The binder covers a patch on a bacterial antibiotic biosynthesis monooxygenase where a helical stretch, several strands and a loop meet, mixing aromatic side chains with charged ones. It is a 90-residue minibinder with three helices. All structures and binding effects here are model predictions, not experimental findings.

Target sequence: MDLRPVSKGIGIIILVIDGGAGQLPNVIGIGVEHMYVATNRIKVKKGFGKDMEELFRSRGEVAKEPGFIDFELWQQEGVDEHEEYLVVSRWESEEHHNQWTRSDSFKAAHSGPPTDYIMGRGEFSSYQIRLAYPAEK

Starting binder: SNEESAAELEELAELIDELLDLLEEVAESSGAEQARLYNRAFDLIDEYFDRLNAVAAASPDFRRVVRRLKNRLQSTAYNLSFYDGARRRR

Structure prediction before any mutation:
């Protein structure tokens, strides 16, 4: 059995079994069980969403950190009283994320002045990716 | 032992609760004092992570409690930059 990874950019290693005529590639969800997703849910005063987006655009230095995979800022739809965002980052491991949050780089990125449009404190959550299926090409 | 790990986790839970009070102190301070409190908060977060990691290594049965406390530490770290707007006095 010849196993080769074919997709890594979505946090999954798909092992392609190459050796059988008429066989489709098998999707094996290995390699994602240690991947780590960190989220921070932040409420923002109505009308300040673009200010929030610009704040996180200026914090792009995290992309250089070991084990960093990607970052997304999600705006929650259907919220009327405020604007609400989920700050999503994916890491090769929890240890990589924890090394970043304990680093001088994190402190520098998160030590800016307070903003009066952020409502309360962010809600942090963490996740392990247990299963993922990439799109087939 | 699991009994030693449980006692450590109870102590850490109390320490992390006290650390949340430090967030208020950081937010109410300014200048050099704020910088000192900020660095102290990160030093404590560092220490509590190391102690939580040691508990998880010694007592895998407590992994869910350890994860819950680590999430509270991460929440504290993230919120050091988003302190309460009540400090925006003119």
């Amino acid at each position: 059995m010849d196993l080769r990874p074919v997709s890594k950019g979505i946090g999954i290693i798909i092992l392609v079994i190459d050796g059988g005529a008429g066989q489709l590639p098998n999707v094996i969800g290995i390699g994602v069980e240690h991947m780590y997703v960190a989220t921070n849910r932040i409420k923002v005063k109505k009308g300040f969403g673009k200010d929030m987006e610009e704040l996180f655009r200026s914090r792009g230095e995290v992309a250089k950190e070991p084990g960093f995979i990607d970052f997304e800022l999600w705006q929650q739809e259907g919220v009327d009283e405020h604007e609400e965002y989920l700050v999503v980052s994916r890491w090769e491991s929890e240890e990589h994320h924890n090394q970043w949050t304990r680093s001088d780089s994190f402190k520098a990125a998160h030590s800016g002045p307070p903003t009066d449009y952020i409502m309360g404190r962010g809600e942090f959550s963490s996740y392990q990716i247990r299963l993922a299926y990439p799109a087939e090409k | 032992s699991n009994e030693e790990s449980a006692a450590e986790l109870e102590e850490l839970a109390e320490l992390i609760d006290e650390l949340l009070d430090l967030l208020e102190e950081v937010a109410e301070s300014s200048g050099a004092e704020q910088a000192r409190l900020y660095n102290r908060a990160f030093d404590l977060i560092d220490e509590y992570f190391d102690r939580l990691n040691a508990v998880a290594a010694a007592s895998p049965d407590f992994r869910r409690v350890v994860r819950r406390l680590k999430n509270r530490l991460q929440s504290t770290a993230y919120n050091l930059s988003f302190y309460d707007g009540a400090r925006r006095r003119r």

At the start, binder helix 1 touches target Arg121, helix 2 lies along target Arg102, Phe106 and Lys107, and helix 3 spans the target's helices and strands. Each mutant is made from the parent, the best binder so far, and edits always name binder positions.

How would Q74N change the binder's engagement with the target?

Prediction: It strengthens engagement, and this mutant becomes the parent. Asparagine keeps glutamine's amide on a side chain one carbon shorter, and from helix 3 it still hydrogen-bonds to target Asn98 and Thr101, though it stops packing against Thr101. Binder Tyr78 gains packing with target Asn40 and His97, and the backbone of binder Ser81 bonds to target His110. The shorter amide may let the helix settle closer.

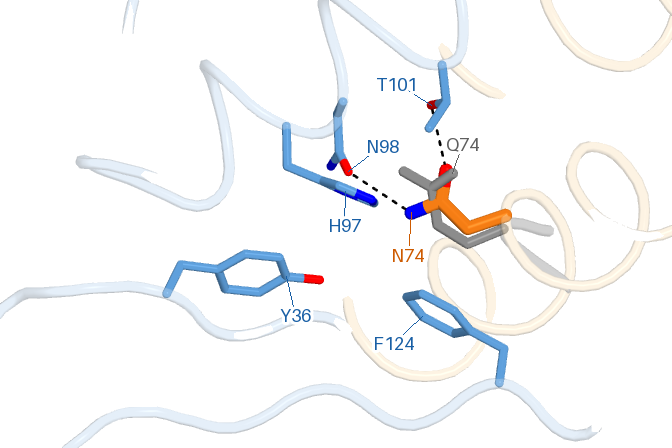
Q74N beside target His97, Asn98, Thr101 and Phe124, with the old side chain gray, the new one orange and target residues blue. These views use one predicted model apiece and draw its polar contacts as dashes; only those that persist from model to model count as bonds in the text.

Would L23T+N71W+A77M count as an affinity-maturing change?

Prediction: No, it erodes affinity sharply. On helix 1, Thr23 only grazes target Arg121, where leucine rested. On helix 3, Trp71 keeps contact with target Phe124 but loses the hydrogen bond to target Ser126, while Met77 meets target Phe106 as alanine did. Helix 2 also loses contacts, and no single edit can be blamed.

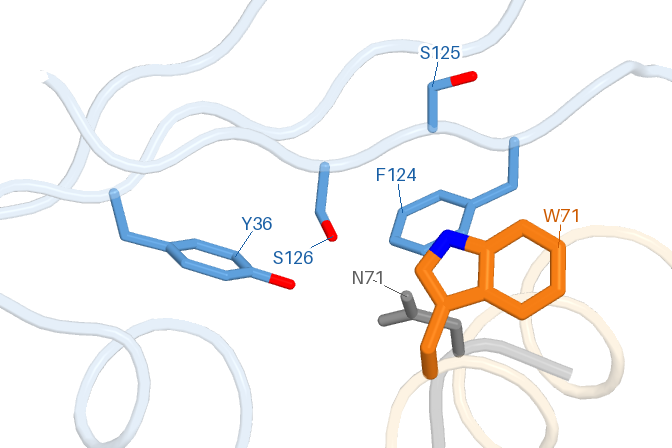
N71W beside target Tyr36, Phe124 and Ser126.

Could F49V boost binding to the target?

Prediction: No, it likely reduces binding greatly. Binder Phe49, on helix 2, lies against target Asn98 and Arg102, whereas valine reaches only Arg102. Contacts from binder Leu20 and Ser81 also disappear. A broad ring probably covers this patch in a way a small branched side chain cannot.

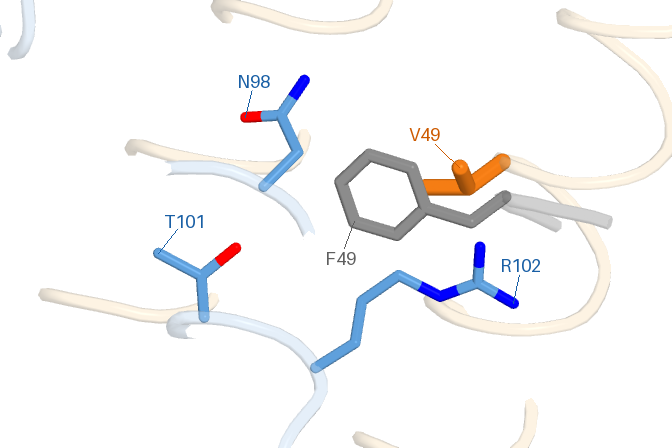
F49V beside target Asn98, Thr101 and Arg102.

How does L23W+Y38L+D84S change affinity for the target?

Prediction: It probably leaves affinity about the same, so the parent stays. Binder Trp23 still leans on target Arg121. Leu38, on helix 2, gives up tyrosine's hydrogen bond to the target Lys107 backbone, and Ser84, in a binder loop, loses most of aspartate's contact with target His110 and Ser111. Those contacts may be dispensable, or the tryptophan may compensate.

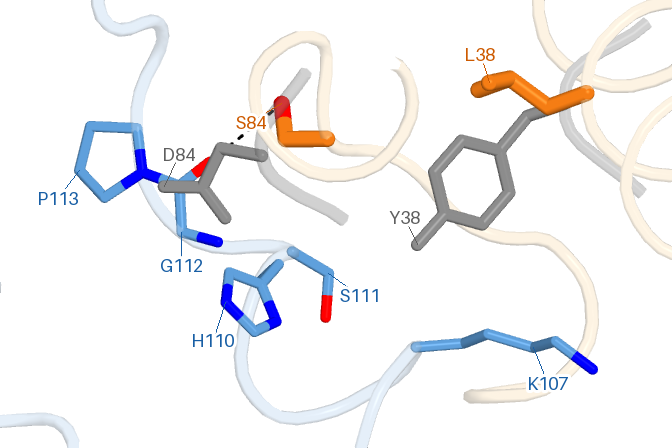
D84S and Y38L with target Lys107, His110 and Ser111.

Where does the F49T mutant land relative to the parent?

Prediction: Far below it. Threonine adds a hydrogen bond to target Arg102 but loses the ring's contact with target Asn98, and binder Asn74 no longer bonds to target Thr101. A polar contact seems a poor substitute for aromatic bulk here.

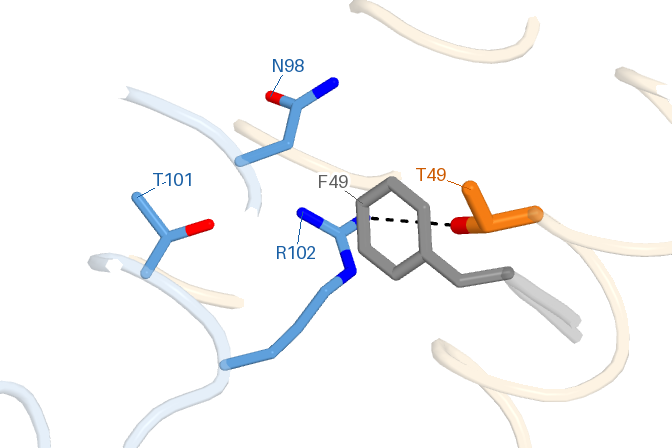
F49T with target Asn98, Thr101 and Arg102.

Does L20E+D46E+F82L favour binding or disfavour it?

Prediction: It disfavours binding. On helix 2, Glu46 keeps aspartate's charge yet loses its salt bridge to target Arg102, suggesting that length matters. Binder Glu20 retains a backbone bond to target Arg121, and binder Leu82 still sits against target Ile42 and Ile118. The lost bridge is a plausible cause, though it is not tested alone.

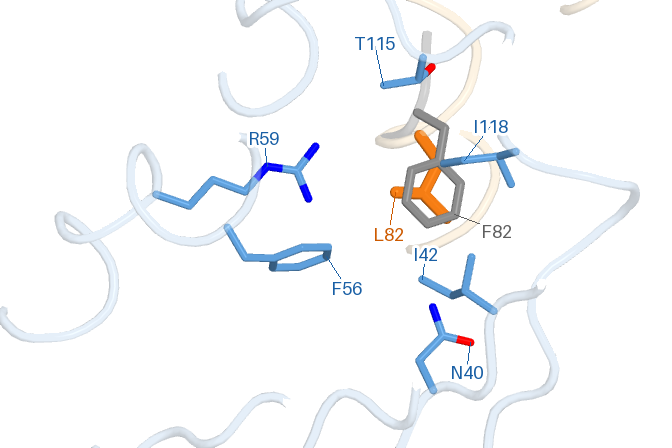
F82L among target Ile42, Phe56, Thr115 and Ile118.

What would S30E+F42W+N53D do to engagement with the target?

Prediction: It weakens engagement. Binder loop position 30 makes no lasting contact either way, and binder position 53 stays at the fringe of target Arg102. On helix 2, Trp42 meets target Phe106 and Lys107 as phenylalanine did, but binder Ala77 and Tyr38 lose their contacts with that pair. The bigger ring may crowd its neighbours, although the added negative charges could also matter.

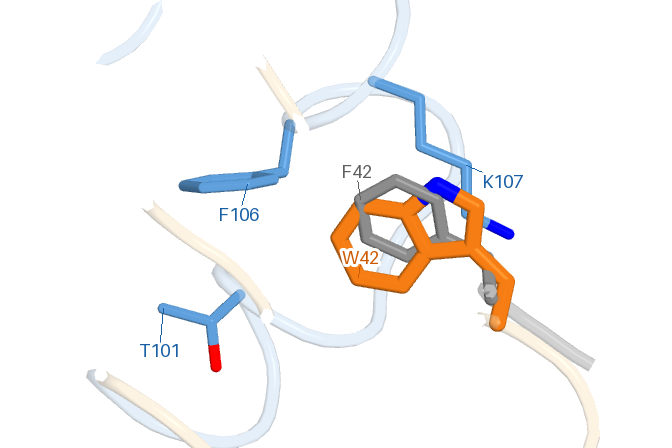
F42W beside target Thr101, Phe106 and Lys107.

Would L20Q+D50Y+Y78I mature the binder's affinity?

Prediction: No, it erodes affinity severely, and no reliable bound arrangement emerges. In the parent, the binder's Leu20 backbone bonds to target Arg121, its Asp50 pairs with target Arg102, and its Tyr78 nestles among target Trp100, Phe106 and Phe124 while hydrogen-bonding to target His97. Removing both the charge and the ring probably costs too much.

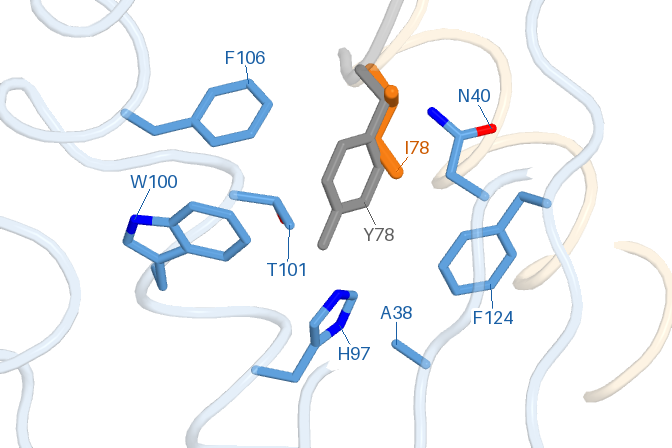
Y78I among target His97, Trp100, Phe106 and Phe124.

Could E24D+D46E+F49V tighten the binder's hold?

Prediction: No, it likely loosens it greatly. On helix 1, Asp24 keeps the salt bridge to target Arg121 but not the packing. Binder Glu46 touches target Arg102 without a salt bridge, and binder Val49 hardly reaches it. Binder Asn74 also loses its hydrogen bonds. F49V is very costly alone, so it could account for much of this.

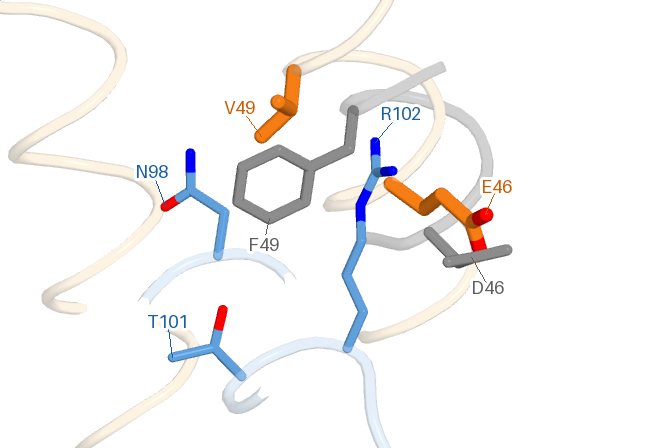
F49V and D46E near target Asn98, Thr101 and Arg102.

How does S75N affect affinity?

Prediction: It probably leaves affinity unchanged, and the parent stays. On helix 3, serine only brushes target Gly122 and Phe124, while asparagine rests against Phe124 and hydrogen-bonds to its backbone. The bond from binder Ser81 to target His110 is lost, perhaps cancelling the gain.

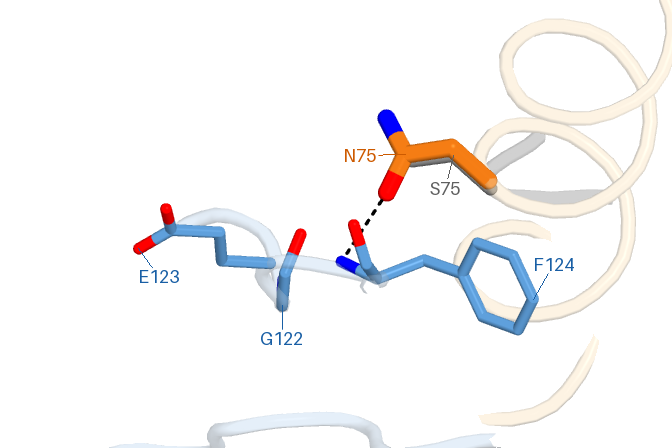
S75N beside target Gly122, Glu123 and Phe124.

Where does D46Q+N74E+Y78L stand against the parent?

Prediction: Far below it, with no dependable placement on the target. The edits remove a charge that paired with target Arg102, put an acid where an amide bonded to target Asn98 and Thr101, and strip the ring and hydroxyl from binder position 78. Any of these could contribute.

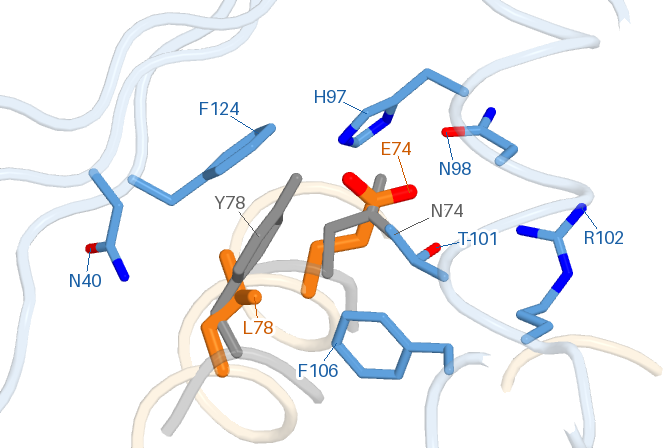
Y78L and N74E among target His97, Asn98, Thr101 and Phe124.

Is binding favoured or disfavoured by F49Y+K70F+N74Y?

Prediction: It is disfavoured. Binder Tyr49 keeps contact with target Arg102 and bonds to target Thr101, but leaves target Asn98. Binder Phe70 remains as peripheral as lysine was. Binder Tyr74 bonds to target Glu94 and Asn98 but no longer to Thr101, and its helix neighbours Ala77 and Tyr78 lose some packing. The added bulk may unseat helix 3.

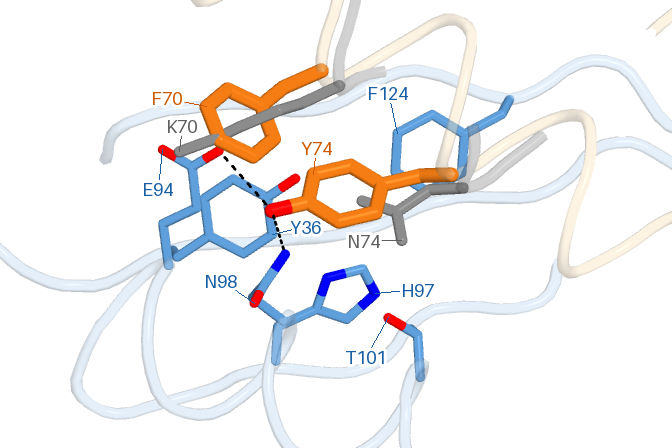
N74Y and K70F near target Glu94, His97, Asn98 and Phe124.

How would D50Y+N71H+S75P alter engagement?

Prediction: It weakens engagement drastically, leaving the bound structure uncertain. The edits replace the binder's Asp50, a salt-bridge partner of target Arg102, and its Asn71, a hydrogen-bond partner of target Ser126. Proline, which lacks a backbone amide hydrogen, may also distort helix 3.

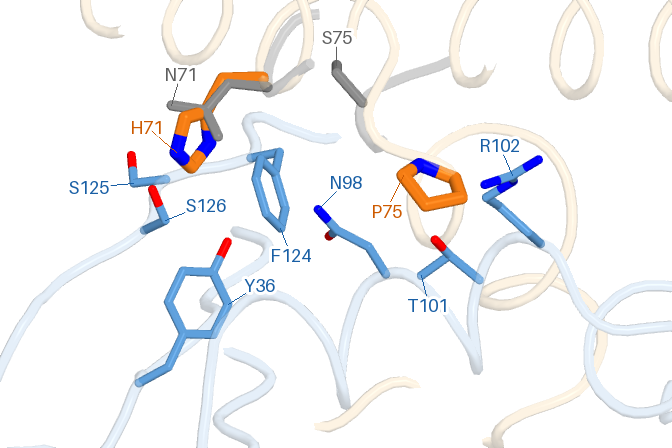
N71H and S75P, overlaid on the parent's pose, near target Tyr36, Phe124 and Ser126.

Would F49D be considered affinity-maturing?

Prediction: No, it erodes affinity heavily. Aspartate forms a salt bridge with target Arg102 but gives up the ring's packing against that residue and target Asn98. Together with valine and threonine, it suggests that this position needs a broad surface more than a complementary charge.

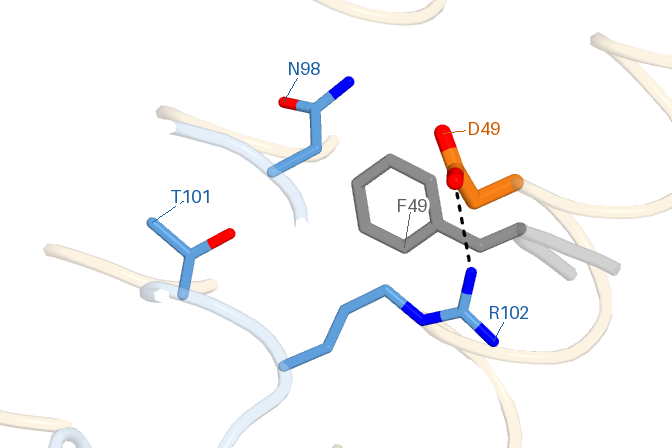
F49D beside target Asn98, Thr101 and Arg102.

Could A27E+Y38W+S75N boost binding?

Prediction: Yes, it likely does, and this mutant becomes the parent. On helix 1, Glu27 forms a salt bridge with target Arg121 where alanine had no lasting contact, while binder Glu24 and Leu20 lose their bonds to that arginine. Binder Trp38 trades a hydrogen bond for packing against target Lys107, and binder Asn75 again bonds to the target Phe124 backbone. Since S75N alone is neutral, the gain probably needs one or both of the other edits.

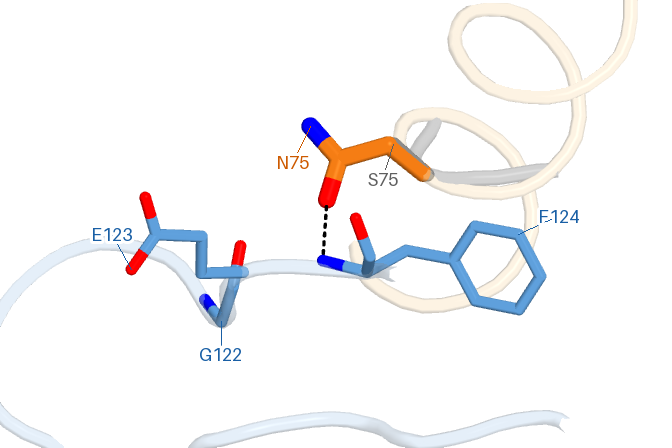
S75N with target Gly122, Glu123 and Phe124.

How does F49W+N75V+F82L change affinity?

Prediction: It probably lowers it. Binder Trp49 preserves contact with target Asn98 and Arg102, but the side chain of binder Val75 cannot hydrogen-bond to target Phe124. On helix 3, Leu82 stops packing against target Ile42 and Thr115, though its backbone bonds to the latter. The effects of these edits cannot be separated.

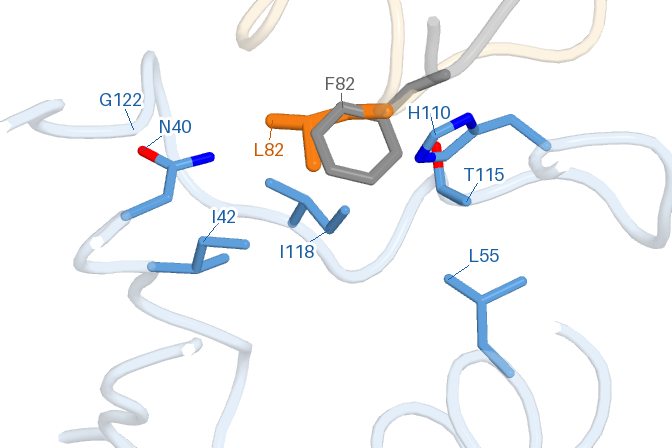
F82L among target Ile42, His110, Thr115 and Ile118.

The best design carries Q74N and A27E+Y38W+S75N, and is predicted to bind far better than the start.

Final binder: SNEESAAELEELAELIDELLDLLEEVEESSGAEQARLWNRAFDLIDEYFDRLNAVAAASPDFRRVVRRLKNRLNNTAYNLSFYDGARRRR

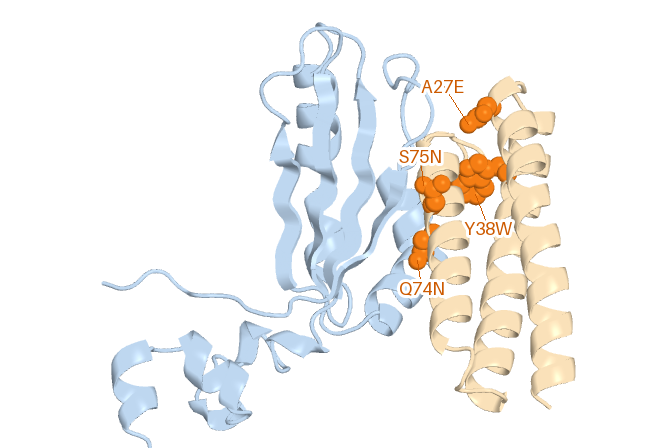
The final complex, with the target pale blue, the binder pale orange and side chains that differ from the start as orange spheres.

The predictions favour a binder that combines aromatic packing with polar side chains of suitable length. On helix 2, the clearest preference is for the ring of Phe49 against target Asn98 and Arg102, with binder Asp46 and Asp50 pairing with that arginine. On helix 3, they favour the short amide of Asn74 facing target Asn98 and Thr101, and binder Tyr78 among the target's aromatic residues. Less firmly, they support an acid at binder position 27 for target Arg121, rings at binder 38 and 42 by target Lys107, amides at binder 71 and 75 along the target strand, and binder Phe82 against target Ile42 and Ile118.

Above all, the predictions advise against small side chains at binder position 49, even ones that add a polar bond. Judging from combined edits only, they also discourage aliphatic replacements for the binder's Tyr78, lengthening its Asp46, removing the acids that face target Arg102, bulk or charge at binder 74, and proline within helix 3.